# Nanobody swaps against a putative dihydrofolate reductase

Target, a putative dihydrofolate reductase from Caenorhabditis elegans: MRKMNLIVAMDAEGGIGKNGVLPWRIKKDMQYFASVTKNVSDQSKRNAVLMGRKCWESIPVTRRPLAGRLNIVLSRQLPAQKSDDYIVVNSLEAAMKLLSEPPFVDSIETIWNIGGAEIYDLALRENLVDEIHLTRIFKNFEADVHLKSLDFSKMEKVQNAEVSSENSEIFEENGLKFEFCKWKVVENH

Starting binder, a nanobody (VHH): QVQLVETGGGLVQPGGSLRLSCTASGFRFGFVTMNWVRQAPGKGLEWLSSISGPSDYTTYADSVKGRFTISRDNAKNTLYLQMNSLQPDDTAVYFCARESVRADGSSKTYWGQGTQVTVSS

Predicted starting complex, target first:
Amino acid sequence: MRKMNLIVAMDAEGGIGKNGVLPWRIKKDMQYFASVTKNVSDQSKRNAVLMGRKCWESIPVTRRPLAGRLNIVLSRQLPAQKSDDYIVVNSLEAAMKLLSEPPFVDSIETIWNIGGAEIYDLALRENLVDEIHLTRIFKNFEADVHLKSLDFSKMEKVQNAEVSSENSEIFEENGLKFEFCKWKVVENH
Amino acid sequence: QVQLVETGGGLVQPGGSLRLSCTASGFRFGFVTMNWVRQAPGKGLEWLSSISGPSDYTTYADSVKGRFTISRDNAKNTLYLQMNSLQPDDTAVYFCARESVRADGSSKTYWGQGTQVTVSS
């Protein structure tokens, strides 16, 4: 079965959102997100970004669909749509089936799950996650949205080739310290 | 209603070993950095060790490095301290602690009741 990667930022106590928004703004994390989700090893391919309806609607109209990537929106409420730049489907199963068949099985290199919380948790529960790209922010923002299904005991921290060769480099922006971690799911099958 | 309960203390001879446990409730234990701290008779608090939620970072005070090992079992909401090569200077009340540093710069520290470790002949 085709797997996906998660990309997510969380605070010191595992929070990923508050009152329907991100409680932090980190320019370097936004740049990291764009770089990682666009990066391909095969220049004839592109990546897909998978998201829920609320995540889709949080992107300004002038910046969606996210450029250079196939946007896949999970929604039972939005009209069905299929174009070169974005597709609306009604379930994760439908999205994964679409991505596992021609033409997308041949043209999409990596599937990036960009959230929100329900879409992240669903992929974790369904054992569809290969890697997690985690931005760890070292302050507590008193978030009210968390990942329920994340279990680090089933994962191995690995070197993140998308950042400098220095392991565990701590960055700082406007008084917020953060780190770009990469975790790989490790399961006995 | 954060609760931290330490167990595993006792009397041990010099050179001996003990394993302390701290059972936690009332917060998302698996995401939170936890600490061991001790207080010897008539002395101030001494930080000993920290472990991150996923256990990918551990740090130790020089006084215990090589002798003490911090670990955690997030499935059991339990923090551990393995103490080897104990000496009389290790006699203290041992506490597990959680510190929360908020984005506004404030912090709050939660402590258990502590467990006594006595190292003597």

The site spanned strands and loops of the target. It offered hydrophobic side chains (M10, L150, F152, W183), acidic ones (E13, E142, E179), basic ones (R136, K157) and polar ones (N140, H146). Numbering is sequential along each chain and follows no antibody scheme. All structures and changes in binding came from computation, not measurement.

## 1. Positions 100 and 101

Two swaps in the binder's CDR3, S to N at position 100 and V to H at position 101, were predicted to boost binding. The starting nanobody could not be placed reliably on the target. Now its N100 hydrogen-bonded to target N140, and its H101 paired backbone to backbone with the same residue. These bonds plausibly anchored CDR3 against the target loop. Both swaps were carried forward in the running best.

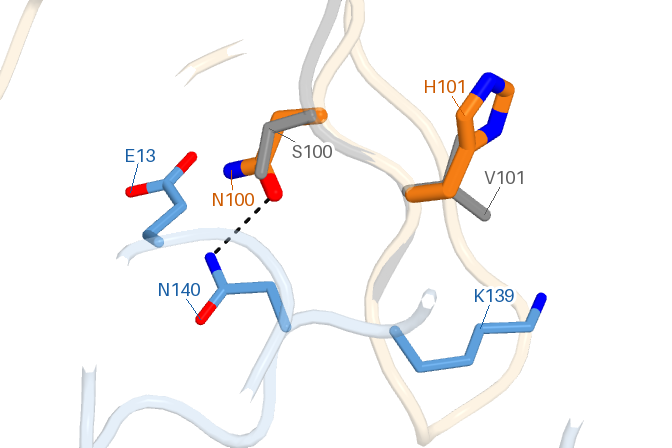
S to N at position 100 and V to H at position 101, with old side chains gray, new ones orange, and target E13, K139 and N140 blue. These views use one predicted model apiece and draw its polar contacts as dashes; the text counts only contacts that most of the models share.

## 2. Position 101

Reverting H to V at position 101 was predicted to diminish binding greatly. H101 had bonded to the backbone of target N140, whereas the valine design had no dependable pose, so binder N100 was not enough by itself. Valine has the same backbone groups, but its branched side chain may have disfavored the loop shape needed for pairing. H101 stayed.

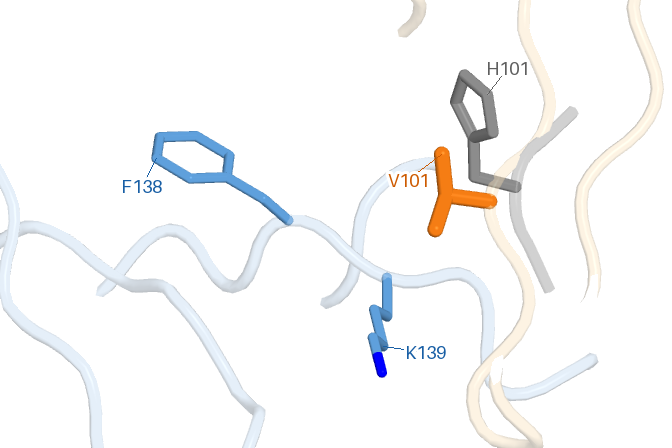
H to V at position 101, with target F138 and K139.

## 3. Positions 54 and 57

In CDR2, P to F at position 54 and Y to S at position 57 were together predicted to diminish binding. Proline had rested against target F152 and W183, and phenylalanine also reached L134 and R136. Serine, however, lost tyrosine's hydrogen bond and packing with target E179, and binder F31 lost contact with target L150 and F152. These losses may have outweighed the wider contact at position 54. Neither swap was kept.

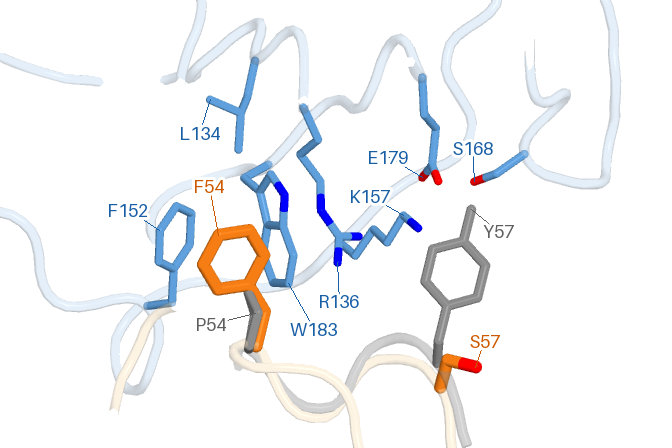
P to F at position 54 and Y to S at position 57, with target residues including L134, R136, F152, E179 and W183.

## 4. Position 103

A to V at position 103 was predicted to diminish binding sharply. This CDR3 alanine had made a backbone-to-backbone hydrogen bond with target N140 while lying against F141. With valine, the binder's placement became uncertain. Backbone pairing draws chains close, so there may have been little room beyond a methyl group. Alanine remained.

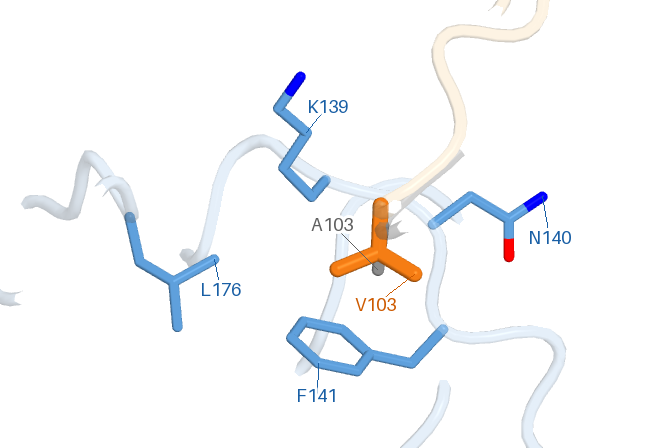
A to V at position 103, with target K139, N140, F141 and L176.

## 5. Positions 58 and 98

The design with T to I at position 58 and R to K at position 98 was predicted to boost binding. Position 58, in CDR2, made no lasting target contact before or after. At position 98, in CDR3, both arginine and lysine formed a salt bridge with target E13. The contacts did not explain the gain, and neither swap could be credited alone. Both joined the running best.

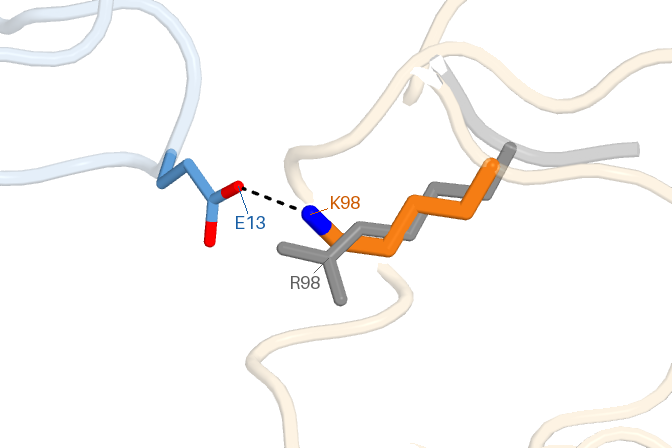
R to K at position 98, with target E13.

## 6. Positions 28 and 56

Swapping R to L at position 28 and D to Y at position 56 was predicted to diminish binding severely. In CDR1, R28 had lain against target H146 and hydrogen-bonded to the backbone of L147. In CDR2, D56 had formed salt bridges with target R136 and K157. Leucine's side chain cannot hydrogen-bond and tyrosine lacks the negative charge, so either swap might explain why no reliable pose emerged. Both were dropped.

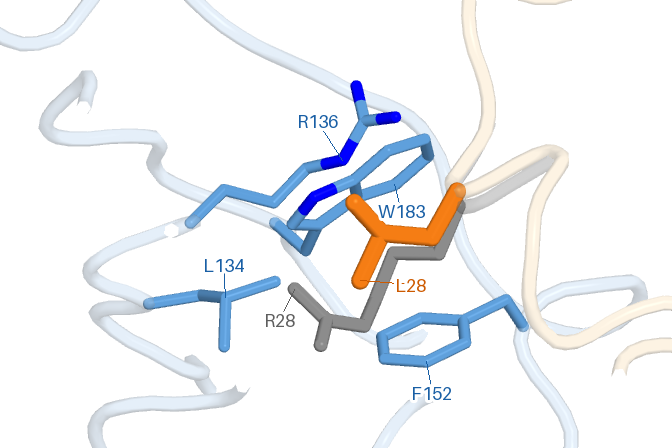
R to L at position 28, with the old binder laid onto the new pose and target L134, R136, F152 and W183 drawn.

## 7. Positions 28 and 54

R to N at position 28, paired with P to F at position 54, was predicted to diminish binding. The shorter asparagine traded arginine's contacts with target H146 and L147 for a hydrogen bond to the backbone of E13. Phenylalanine again reached target L134 and R136, while binder Y57 stopped touching R136, perhaps displaced by the new ring. The running best was unchanged.

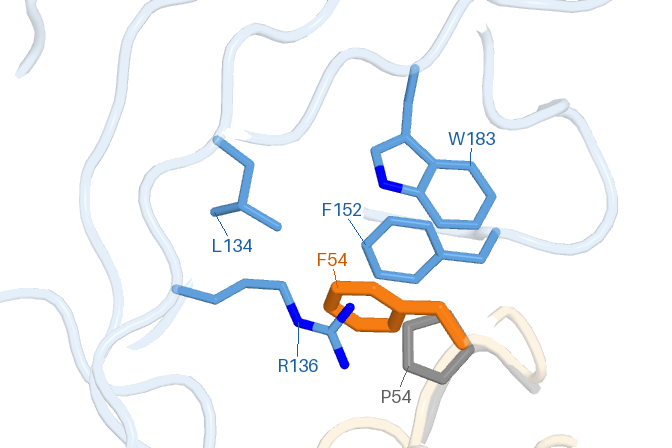
P to F at position 54, with target L134, R136, F152 and W183.

## 8. Positions 54 and 102

With P to W at position 54 and R to N at position 102, predicted binding diminished greatly. Proline had fitted against target F152 and W183, and R102 in CDR3 had formed a salt bridge with target E142. The new design found no convincing placement. Tryptophan's bulk, the lost positive charge or both could have been responsible, and neither swap was retained.

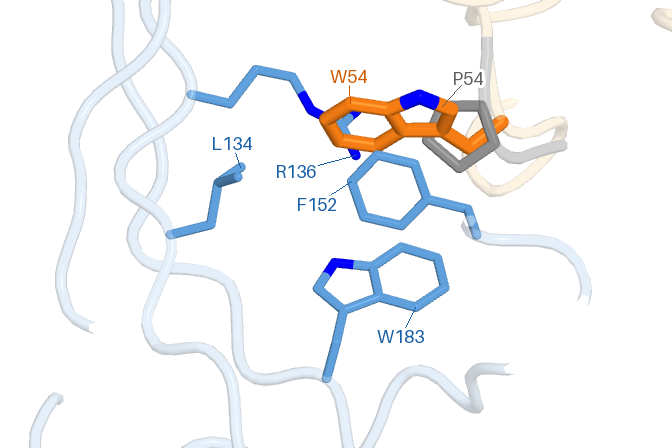
P to W at position 54, with target L134, R136, F152 and W183.

## 9. Positions 56 and 57

D to V at position 56 and Y to R at position 57 were predicted to diminish binding by a wide margin. Valine still touched target K157 and W183 but lost the salt bridges to R136 and K157. Arginine formed a salt bridge with target E179 and touched I170, yet brought its positive charge near K157. Removing an acid and adding a base probably suited these basic target residues poorly. Binder F31 also gained a backbone hydrogen bond to target R136 and lost contact with E13. The design was set aside.

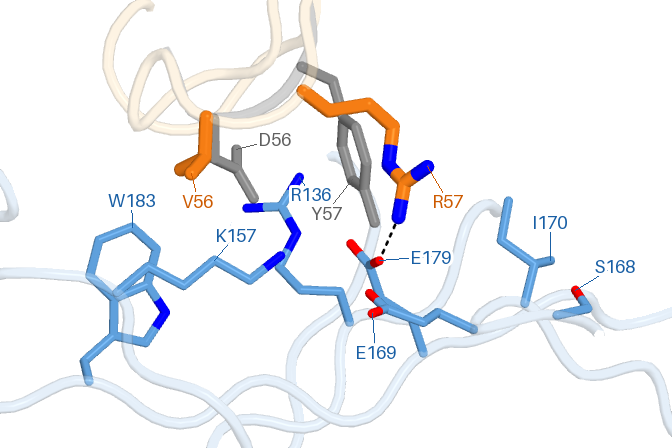
D to V at position 56 and Y to R at position 57, with target residues including R136, K157, I170, E179 and W183.

## 10. Positions 28 and 31

Two CDR1 swaps, R to V at position 28 and F to Q at position 31, were predicted to diminish binding steeply. F31 had nestled among target M10, E13, G14, L150 and F152, a largely hydrophobic patch likely to suit glutamine poorly. Valine also could not supply arginine's hydrogen bond to target L147. The pose became uncertain, the two effects could not be separated, and both swaps were discarded.

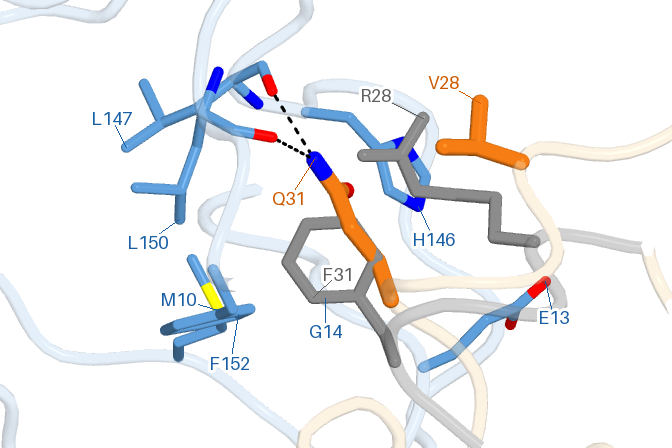
R to V at position 28 and F to Q at position 31, with target residues including M10, H146, L147, L150 and F152.

## 11. Position 28

On its own, R to N at position 28 was predicted to diminish binding slightly. Asparagine still touched target H146 but hydrogen-bonded to the backbone of E13 instead of L147, which may have partly compensated. Elsewhere, binder Y57 gained a hydrogen bond to target E169, and binder F31 lost contact with target E13. The larger drop in design 7 suggested that phenylalanine at position 54 carried its own cost. R28 stayed.

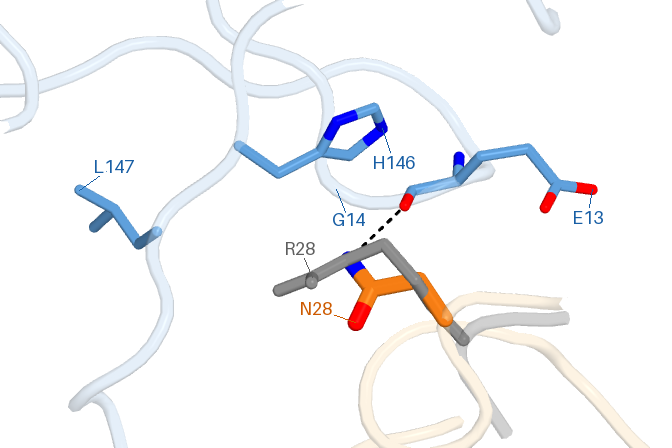
R to N at position 28, with target E13, G14, H146 and L147.

## 12. Positions 54 and 101

Combining P to F at position 54 with H to V at position 101 was predicted to diminish binding greatly. The running best had set P54 against target F152 and W183 and paired H101 with target N140, but this design had no trustworthy pose. Valine was the likelier cause, since it had unsettled design 2 alone, whereas earlier F54 designs had stayed in place. Neither swap was kept.

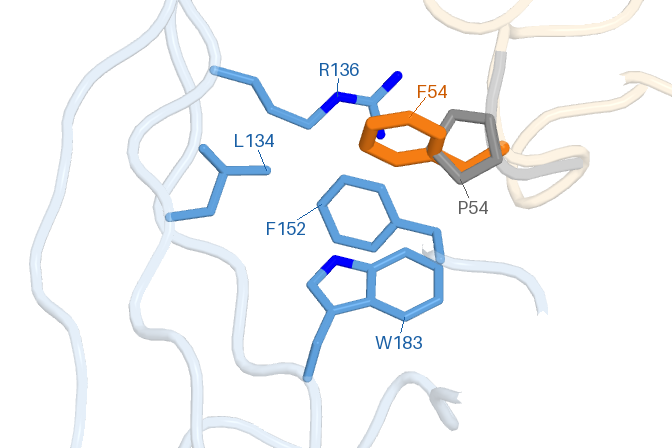
P to F at position 54, with target L134, R136, F152 and W183.

## 13. Positions 54 and 102

After P to V at position 54 and R to Q at position 102, predicted binding diminished sharply. The binder could no longer be placed with confidence. Valine lacks the rigid ring that had met target F152 and W183, and neutral glutamine cannot form arginine's salt bridge with target E142. As in design 8, either position could have mattered. The running best stood.

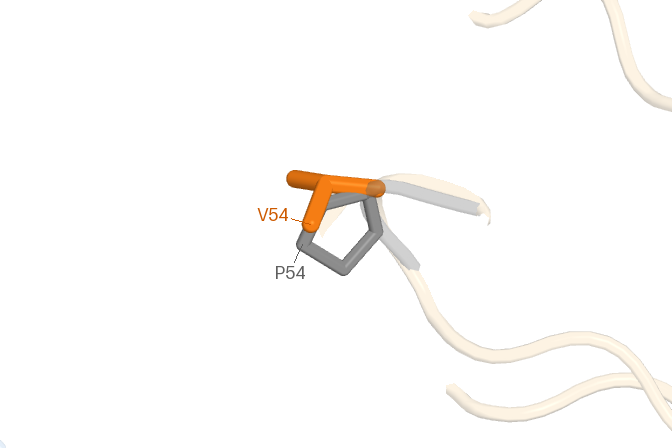
P to V at position 54, with the old binder laid onto the new pose and no target residue close enough to draw.

## 14. Position 57

Y to K at position 57 was predicted to boost binding slightly. Tyrosine had leaned on target R136 and E179 and hydrogen-bonded to E179. Lysine replaced these contacts with a salt bridge to E179. Unlike design 9, this design kept binder D56, whose unfavorable closeness to target E179 the lysine may have offset. The swap was carried forward.

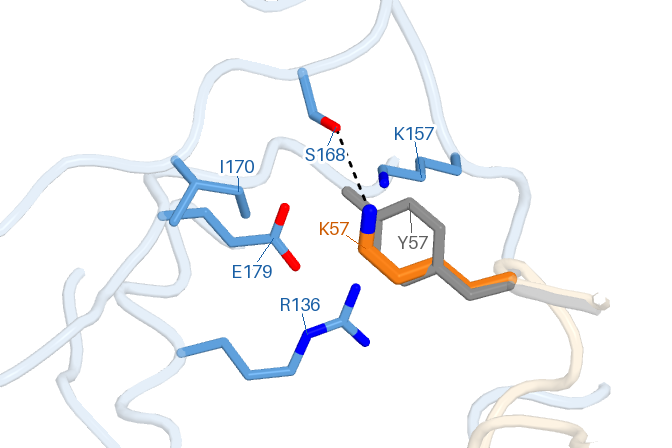
Y to K at position 57, with target R136, K157, S168, I170 and E179.

## The final design

Design 14 was the overall best: QVQLVETGGGLVQPGGSLRLSCTASGFRFGFVTMNWVRQAPGKGLEWLSSISGPSDKITYADSVKGRFTISRDNAKNTLYLQMNSLQPDDTAVYFCAKENHRADGSSKTYWGQGTQVTVSS

Its new residues were K57, I58, K98, N100 and H101. Together they were predicted to boost binding greatly over the start, although confidence in the modelled interface was only moderate.

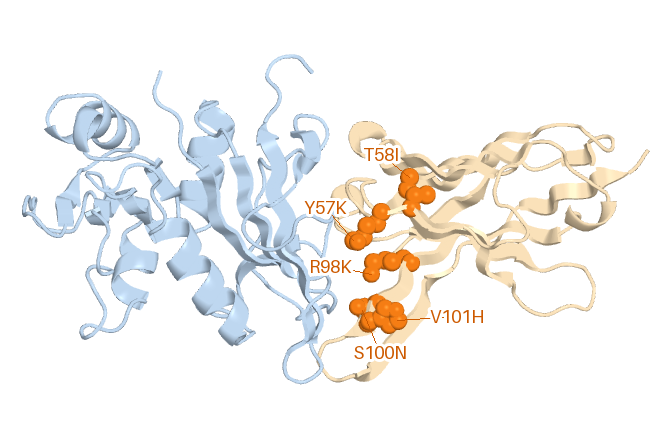
The whole final complex, with the target pale blue, the binder pale orange and side chains that differ from the start as orange spheres.

## What the target wanted

The predictions favored a CDR3 held against target N140 through the binder's N100, H101 and small A103. They also favored matched charges: binder D56 with target R136 and K157, and binder K57, K98 and R102 with target E179, E13 and E142, respectively. The binder's aromatic F31 and compact P54 covered the hydrophobic surface around target F152, while its long R28 reached the target backbone. The evidence for F31, D56, I58, K98 and R102 was less direct, because those positions never changed alone.

The clearest things to avoid were valine at binder positions 101 and 103. Designs that replaced P54, made position 31 polar, or removed the charge at 28, 56 or 102 were also predicted to bind less well, even when a bulkier side chain touched more of the target.